Designing an antibody Fv against an actinomycete SAM-dependent methyltransferase

Target sequence: MVRPGGLVVAATINRFAGLHDTMRSGAYFEPANRLATSACVADGILRPASEQNLFTTAYFHLPAEVPVEFAAAGLEPRGQYGLEGAAWLLGVEERLDDPEQRALVLAALRAAESEPSLLGVSGHLLTSGTR

Starting design: VH: EVKLEESGGGLVQPGGSMKLSCVASRFTFSDYWMNWVRQSPEKGLEWVAQIEDEEFDYATHYAESVKGRFTISRDDSKSSVYLQMNNLRAEDTGIYYCTGNAFENWGQGTLVTVSA VL: DIVMTQAAPSVPVTPGESVSISCRSSKSFPPFGFFKQVYWFLQRPGQSPQLLIYRISDRLSGVPDRFSGSGSGTAFTLRISRVEAEDVGVYYCMQSLITPYTFGAGTKLELK

Structure prediction before any mutation:
């Protein structure tokens, strides 16, 4: 039940999240993972080869695709926010144990969360819109 | 249901050769990647080799301990996967299982004993 | 190689109790679903391994709902609620993210 002017938020996985994650983990250097990741970068559809008979596809969005889908669904797009920003790639996990360092990391993430040039580097993207 | 049946195991001397077979039934074998996994009391469960399907040009992968000595192959027309084992060593002794790419179906295994 | 460590070689349990079996990986697993390639198997005496859980937490069709998997990063857990006599055997975790695929050493579930 959403009133006129009500907020709608969608969470999506960014197109390049699989590439970045597999490069970080080393999984990219396994041929099947590289093939699946590369195909996903090209068309947004992920098809893990090693689990064909237990698993189906998922779609990874470019940031610009999501406002278009909002508009097609009759929603007015308002903003986009990167949940992880670049931090999940920069190895700051140990700093999150210290409350002061955690606050500094979160402040940096907030400062960059709506920067258009960084939206796609985040693993997850939030897109907001109104009816 | 999917059924996998390994065969070809037995007693072999060190340095010898042996070929294992695994026959699959009741599914579209050509769409599956296939693995060999072995089990021994000393090493437990150990992945040995994998062969991919035609879409991936039947690419093969091997555990370092068997690379250069073992060759995995398949014949989709016979729904079969094979493991050619050369220059066998005592540490290759174990029960050899074939299994699919999601590890949801396992055969009963075939015993390979490498002993003088 | 990714090392999968099951620190407990055995866990004693009384039928009807719940138990947890732990597995740790030497490498962090990605948070996205297609790369959650951690598996749990049960091997009963004289039998082949049988798959229980895939992708950390997904139960294979036909596996009782008293089995559940969880975990993220490097720490993974198989939980068995209301243990039954048929649940005895050795439980293995495995990863298939990066070759060589690797198994834990196993945790034997024993009735007291």
């Amino acid at each position: 039940m959403v009133r006129p002017g009500g907020l709608v938020v969608a969470a999506t996985i960014n197109r390049f999240a699989g590439l970045h994650d597999t490069m970080r983990s080393g999984a990219y250097f396994e041929p099947a993972n590289r093939l699946a990741t590369s195909a996903c970068v090209a068309d947004g559809i992920l098809r893990p080869a090693s689990e064909q008979n237990l698993f189906t596809t998922a779609y990874f969005h470019l940031p610009a695709e999501v406002p278009v889908e909002f508009a097609a669904a009759g929603l007015e797009p308002r903003g986009q926010y990167g949940l992880e920003g670049a931090a999940w790639l920069l190895g700051v996990e140990e700093r999150l144990d210290d409350p002061e360092q955690r606050a500094l990391v979160l402040a940096a993430l907030r400062a960059a969360e709506s920067e258009p040039s960084l939206l796609g580097v985040s693993g997850h993207l939030l897109t907001s819109g109104t009816r | 249901e999917v059924k996998l049946e390994e065969s070809g195991g037995g007693l072999v001397q060190p340095g010898g050769s042996m070929k294992l077979s695994c026959v699959a039934s009741r599914f579209t074998f050509s769409d599956y990647w296939m693995n060999w996994v072995r089990q021994s009391p000393e090493k437990g469960l150990e992945w040995v080799a994998q062969i991919e399907d035609e879409e991936f040009d039947y690419a093969t992968h091997y555990a370092e301990s068997v690379k250069g000595r073992f060759t995995i192959s398949r014949d989709d027309s016979k729904s079969s996967v094979y493991l050619q084992m050369n220059n066998l060593r005592a540490e290759d002794t174990g029960i050899y299982y074939c299994t699919g790419n999601a590890f949801e179906n396992w055969g009963q295994g075939t015993l390979v004993t490498v002993s003088a | 190689d990714i090392v999968m460590t099951q620190a407990a070689p055995s866990v004693p349990v009384t039928p009807g109790e719940s138990v947890s079996i732990s597995c740790r990986s030497s490498k962090s697993f990605p948070p996205f679903g297609f790369f959650k390639q951690v598996y749990w198997f049960l091997q009963r005496p004289g039998q082949s391994p049988q798959l229980l859980i895939y992708r950390i937490s997904d139960r294979l069709s036909g596996v009782p709902d008293r089995f559940s998997g969880s975990g993220s990063g490097t720490a993974f857990t198989l939980r068995i609620s209301r243990v039954e006599a048929e649940d005895v055997g050795v439980y293995y975790c495995m990863q298939s993210l990066i070759t060589p695929y690797t198994f834990g050493a196993g945790t034997k579930l024993e009735l007291k």

The site combines helical residues between Ala17 and Thr37, loop residues between Leu46 and Phe60, and nearby Ile13, Glu84, Trp88, Gly123 and His124. Binder residues carry H: or L: for the heavy or light chain, numbered sequentially along each; unprefixed residues are the target's. All structures and binding effects here are computed, not measured. The starting design, our first running best, has no reliably predicted placement on the target.

1. After L:F32W/L:F35E, predicted affinity for the target is lower. In CDR-L1, one aromatic ring grows and another gives way to a negative charge. Neither this design nor the start docks reliably, so contacts cannot explain the decline.

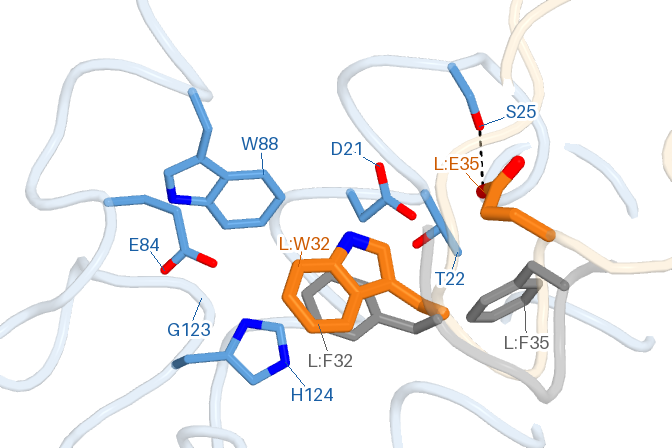
L:F32W/L:F35E near target Asp21, Thr22 and Trp88, with old side chains gray, new ones orange and target residues blue. Only one of the repeated predictions is pictured each time, with dashes for its possible hydrogen bonds; the text goes by what most predictions agree on, which may be fewer bonds.

2. In silico, the L:T99I variant's affinity declines relative to the running best. Isoleucine keeps threonine's branched shape in CDR-L3 but lacks its hydroxyl. A lost hydrogen bond is conceivable, though the placement is too uncertain to show one.

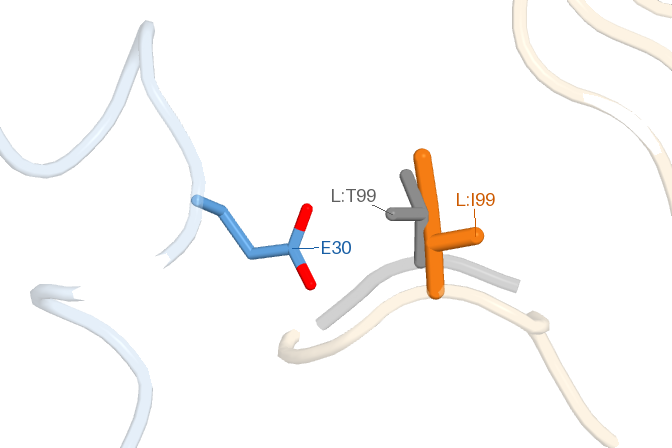
L:T99I beside target Glu30.

3. L:I98Q is a predicted loss for binding. It puts a flexible, polar amide in place of a hydrophobic side chain in CDR-L3. The binder still finds no settled position, leaving the cause open.

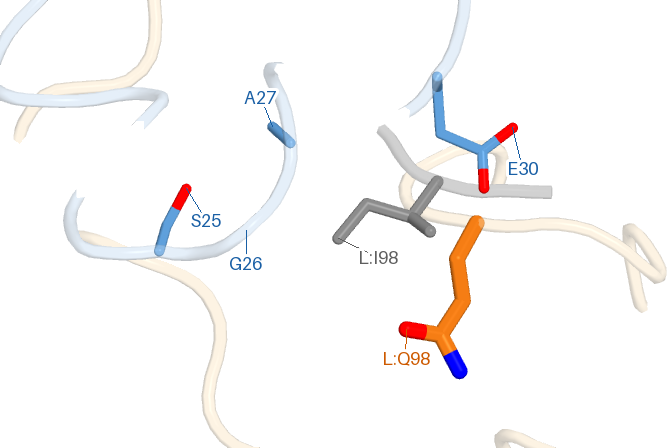
L:I98Q with target Ser25, Gly26, Ala27 and Glu30.

4. The expected effect of H:D53R/H:F56W is that binding gets weaker. CDR-H2 receives both a charge reversal and a larger ring. With no trustworthy contacts, we cannot tell which matters.

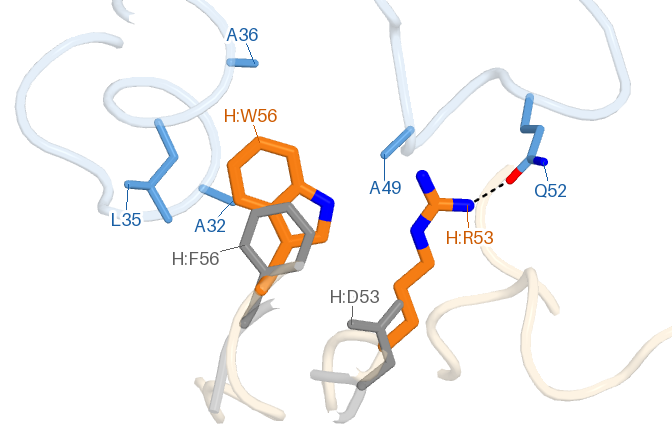
H:D53R/H:F56W near target Ala32, Leu35, Ala49 and Gln52.

5. After H:Y32T/L:Y54M, computed affinity is lower. Tyrosines disappear from CDR-H1 and the light-chain framework, each taking away a broad, flat surface. That might cost packing, but the docking remains unresolved.

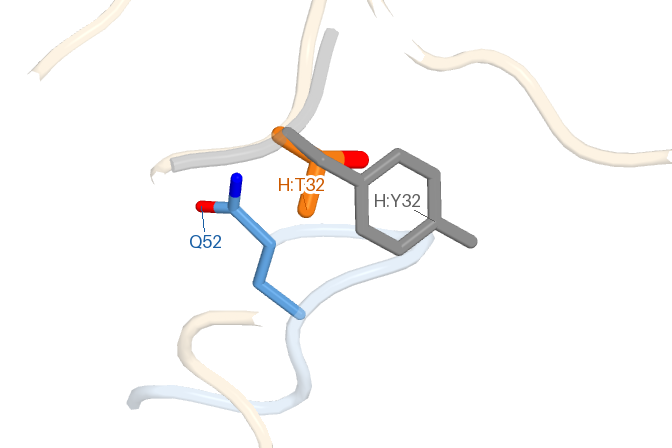
H:Y32T beside target Gln52, with the old binder laid onto the new pose.

6. In silico, L:F29L/L:F34L binds less well than the running best. Both CDR-L1 positions stay hydrophobic while losing their rings. Hydrophobicity alone may not be enough at one of them, although no dependable structure confirms this.

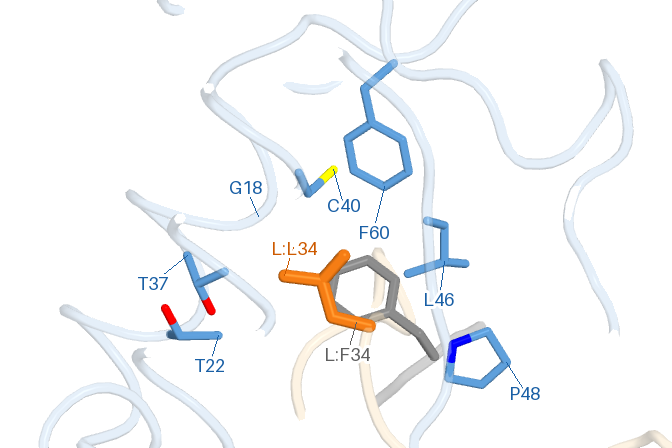
L:F34L among target Thr22, Leu46, Pro48 and Phe60.

7. H:W33V/H:E104N is a loss for modelled binding. A large CDR-H1 side chain shrinks and CDR-H3 gives up a negative charge. The placement stays ambiguous and offers no explanation, so the start remains the running best.

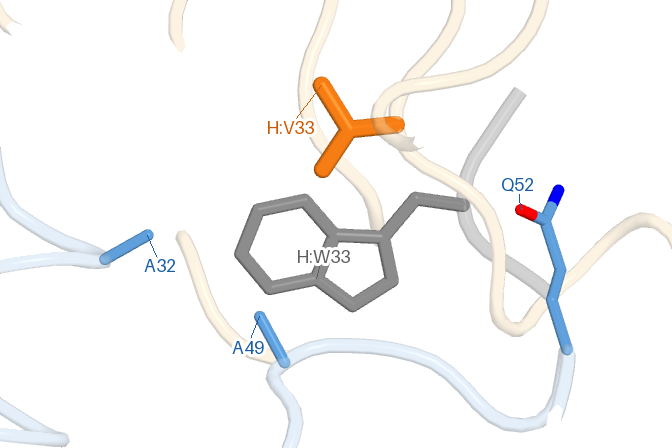
H:W33V near target Ala32, Ala49 and Gln52.

8. The expected effect of H:F56L/L:F35W is that binding gets stronger. The binder now takes a definite position. L:Trp35 in CDR-L1 lies against Gly18, Thr22, Thr37 and Leu46, while H:Leu56 in CDR-H2 only grazes Ala32 and Leu35. Glycine leaves room on a helix surface that a broad indole ring can cover, which makes tryptophan a plausible contributor, but the pair is not separated. Both substitutions are carried forward.

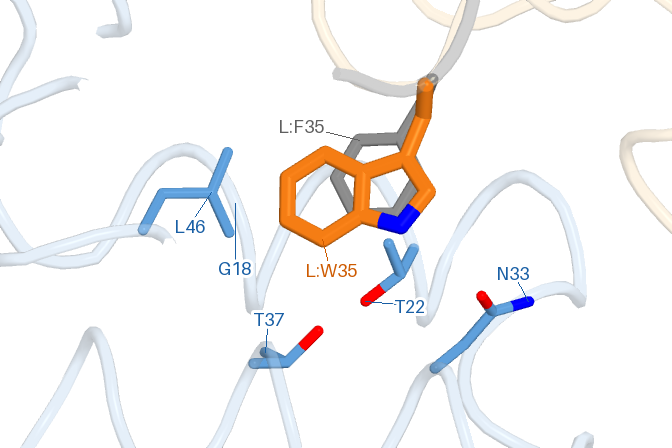
L:F35W with target Gly18, Thr22, Thr37 and Leu46.

9. After H:W33Y, predicted affinity is lower. H:Trp33 in CDR-H1 rests on Ala32; with tyrosine, the binder's placement becomes uncertain again. Valine here was also part of a weaker prediction in design 7, suggesting that the position needs the full indole surface. Tryptophan stays.

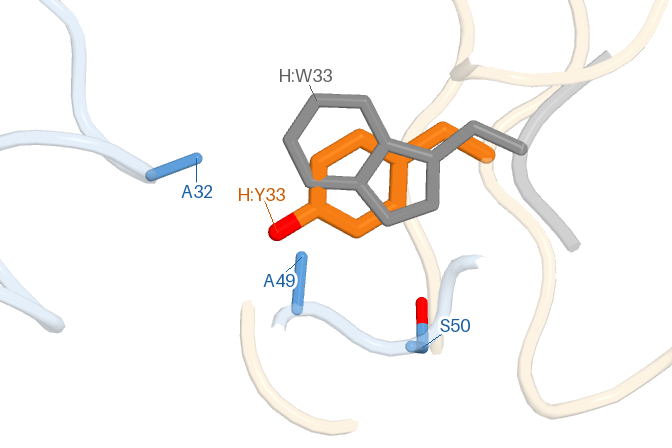
H:W33Y near target Ala32, Ala49 and Ser50.

10. In silico, the affinity of H:E52D/L:Q37R falls below that of the running best. Shortening H:Glu52 in CDR-H2 removes its light touch on Ala32, while L:Arg37 in CDR-L1 just reaches Asn33, where glutamine had no lasting contact. Elsewhere, L:Lys27 loses a hydrogen bond to the Ser25 backbone, and H:Asp31 moves away from the like-charged Glu51. That separation should help, so the contacts explain the result only partly.

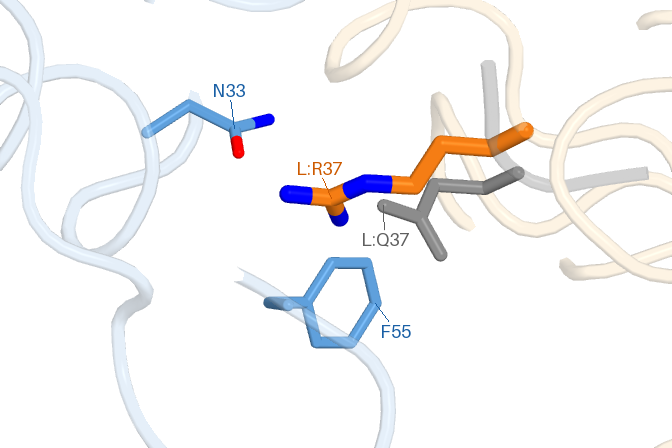
L:Q37R with target Asn33 and Phe55.

11. L:P30I/L:L97V is predicted to be about binding-neutral. In CDR-L1, L:Pro30 sits against Asp21, whereas isoleucine meets Trp88. In CDR-L3, L:Leu97 rests on Ala27 and hydrogen-bonds to Asn33 through its backbone; valine merely brushes these and nearby residues. A new hydrophobic contact may offset the looser fit. Neither substitution is kept.

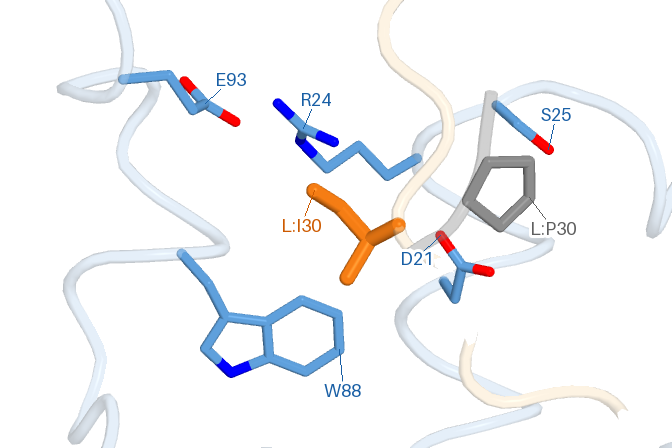
L:P30I near target Asp21, Arg24, Ser25 and Trp88.

12. The predicted effect of L:P31Y is tighter binding. L:Pro31 in CDR-L1 simply leans on Asp21. Tyrosine hydrogen-bonds to Asp21 through its backbone, adds a hydrogen bond to Glu84, and lies against Glu84, Trp88 and His124. L:Phe32 also gains a backbone bond to Asp21 and L:Phe34 reaches Ile13, although L:Pro30 leaves Asp21. Replacing proline frees a backbone NH, and tyrosine supplies both a ring and a hydroxyl, which probably suits this mixed acidic and aromatic patch. This design becomes the running best.

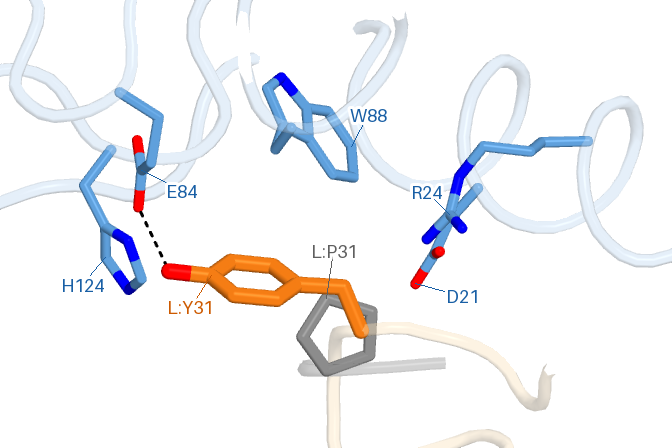
L:P31Y with target Asp21, Glu84, Trp88 and His124.

13. After L:K36Q/L:I98V, predicted affinity is higher. Position L:36 in CDR-L1 loses a positive charge but has no persistent target contact either way. L:Val98 keeps isoleucine's contact with Glu30 and gives up Gly26 and Ala27, while H:Asn101 in CDR-H3 settles against Gln52. Unlike the glutamine of design 3, valine stays compact and hydrophobic, and it may let the binder seat differently. The contacts do not clearly account for the gain, and both substitutions are carried forward.

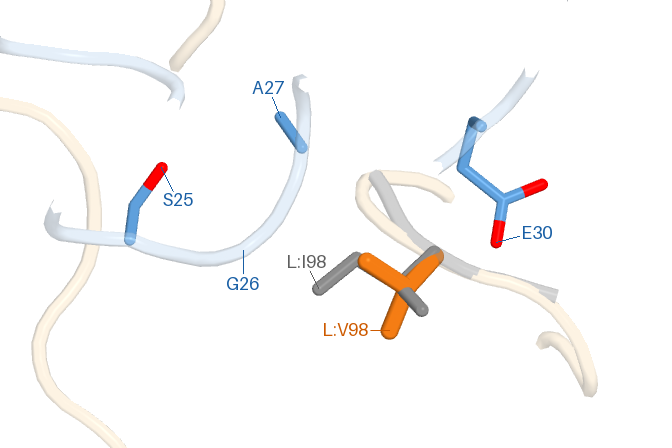
L:I98V beside target Ser25, Gly26, Ala27 and Glu30.

14. In silico, the H:N101Q/L:F32L variant's affinity drops far below that of the running best. H:Asn101 hydrogen-bonds to Ser50 and Gln52; glutamine, one carbon longer, loses those bonds and only rests against Ala49 and Ser50. L:Phe32 spans Ile13, Ala17, Asp21, Trp88, Gly123 and His124, of which leucine retains just Ala17 and Asp21, backbone bond included. H:Trp33 also leaves Ser50. New contacts from L:Tyr31 to His124 and L:Leu97 to Asn33 do not appear to compensate. Either the broken polar network or the underfilled pocket could be responsible, or both.

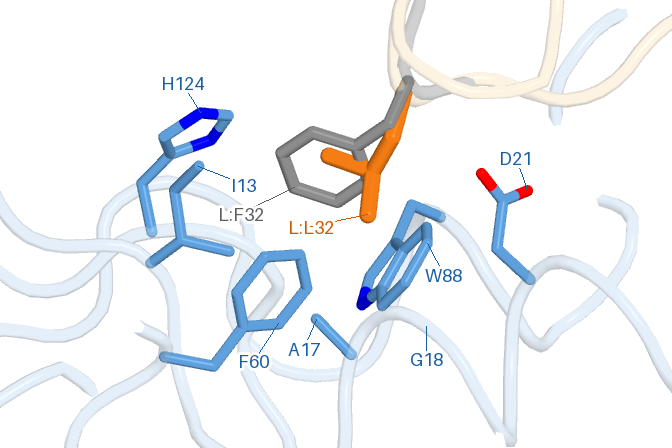
L:F32L among target Ile13, Ala17, Asp21, Trp88 and His124.

15. H:L56Y/L:L97H is a large predicted loss for binding. Locally, the contacts look richer: H:Tyr56 presses on Ala32 and Leu35, which leucine only skims, and L:His97 keeps Ala27 while adding a hydrogen bond to Ser25. Elsewhere, however, H:Asn101 loses its packing against Gln52 and L:Phe34 leaves Phe55. The bulkier residues may push the binder out of its fit at these more distant positions, so it pays to inspect the whole interface.

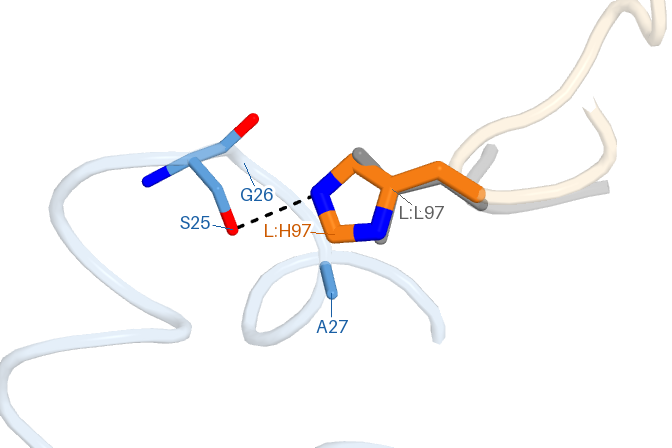
L:L97H with target Ser25, Gly26 and Ala27.

16. The predicted effect of L:F34W/L:R55K is weaker binding. L:Phe34 nestles among Ile13, Leu46, Phe55, Ala58 and Phe60. Tryptophan keeps Leu46 and Phe55 but shifts toward Ala36, Pro48 and Ala49, hydrogen-bonding to the Arg47 backbone. In CDR-L2, lysine retains the Phe55 contact but lacks arginine's hydrogen bond to the Leu54 backbone. L:Tyr31 also loses Glu84, though CDR-L1 picks up contacts with Arg24 and Phe60. The larger ring may displace the loop, but the lost arginine bond could matter as well.

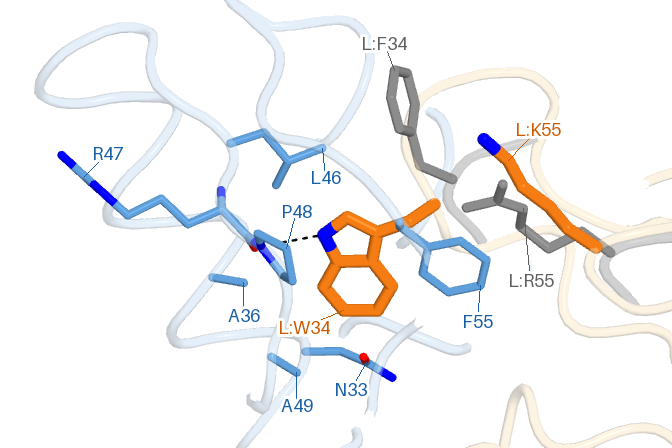
L:F34W/L:R55K near target Leu46, Arg47, Pro48, Ala49 and Phe55.

The best design overall is design 13, which carries H:F56L/L:P31Y/L:F35W/L:K36Q/L:I98V. It is predicted to bind far better than the start, with moderate confidence in the modelled interface.

Final design: VH: EVKLEESGGGLVQPGGSMKLSCVASRFTFSDYWMNWVRQSPEKGLEWVAQIEDEELDYATHYAESVKGRFTISRDDSKSSVYLQMNNLRAEDTGIYYCTGNAFENWGQGTLVTVSA VL: DIVMTQAAPSVPVTPGESVSISCRSSKSFPYFGFWQQVYWFLQRPGQSPQLLIYRISDRLSGVPDRFSGSGSGTAFTLRISRVEAEDVGVYYCMQSLVTPYTFGAGTKLELK

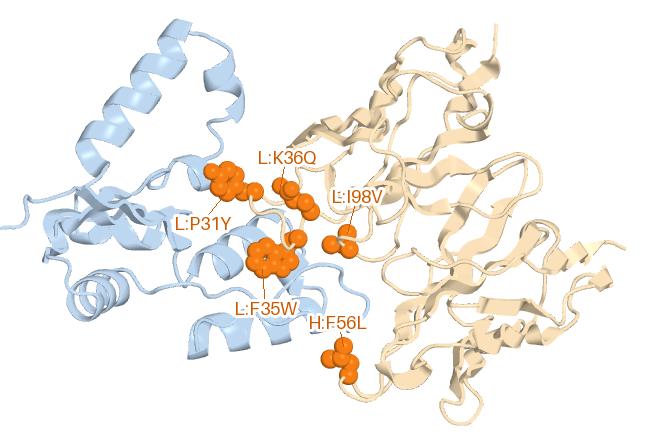
The whole final complex, with the target pale blue, the binder pale orange and side chains that differ from the start as orange spheres.

The predictions favor an aromatic CDR-L1 matched closely to the target's surface. Tyrosine at L:31, the one gain traced to a single substitution, bonds to Glu84 and lies on Trp88, while the L:31 and L:32 backbones bond to Asp21. Phenylalanine suits both L:32, between Ile13 and Trp88, and L:34, by Leu46, Phe55 and Phe60; leucine and tryptophan at either position appear only in paired designs predicted to be weaker. Tryptophan at L:35 covers Gly18 and Thr22.

Along the loop from Ala49 to Phe55, the models favor tryptophan at H:33, a short amide at H:101 for Ser50 and Gln52, and arginine at L:55 for the Leu54 backbone, supported by H:Tyr32 on Gln52 and L:Tyr54 on Leu54. Near Ala27 and Glu30, they favor aliphatic residues at L:97 and L:98 and threonine at L:99, whose hydrogen bonding to Glu30 may explain why isoleucine fares worse. Leucine is the favored residue at H:56.

The predictions argue against shrinking H:Trp33, making L:98 polar and, less directly, putting an acid at L:35, lengthening H:Asn101 or placing rings at H:56 and L:97. Above all, they discourage gaining a local contact at the expense of the CDR-L1 fit or the contacts around Gln52.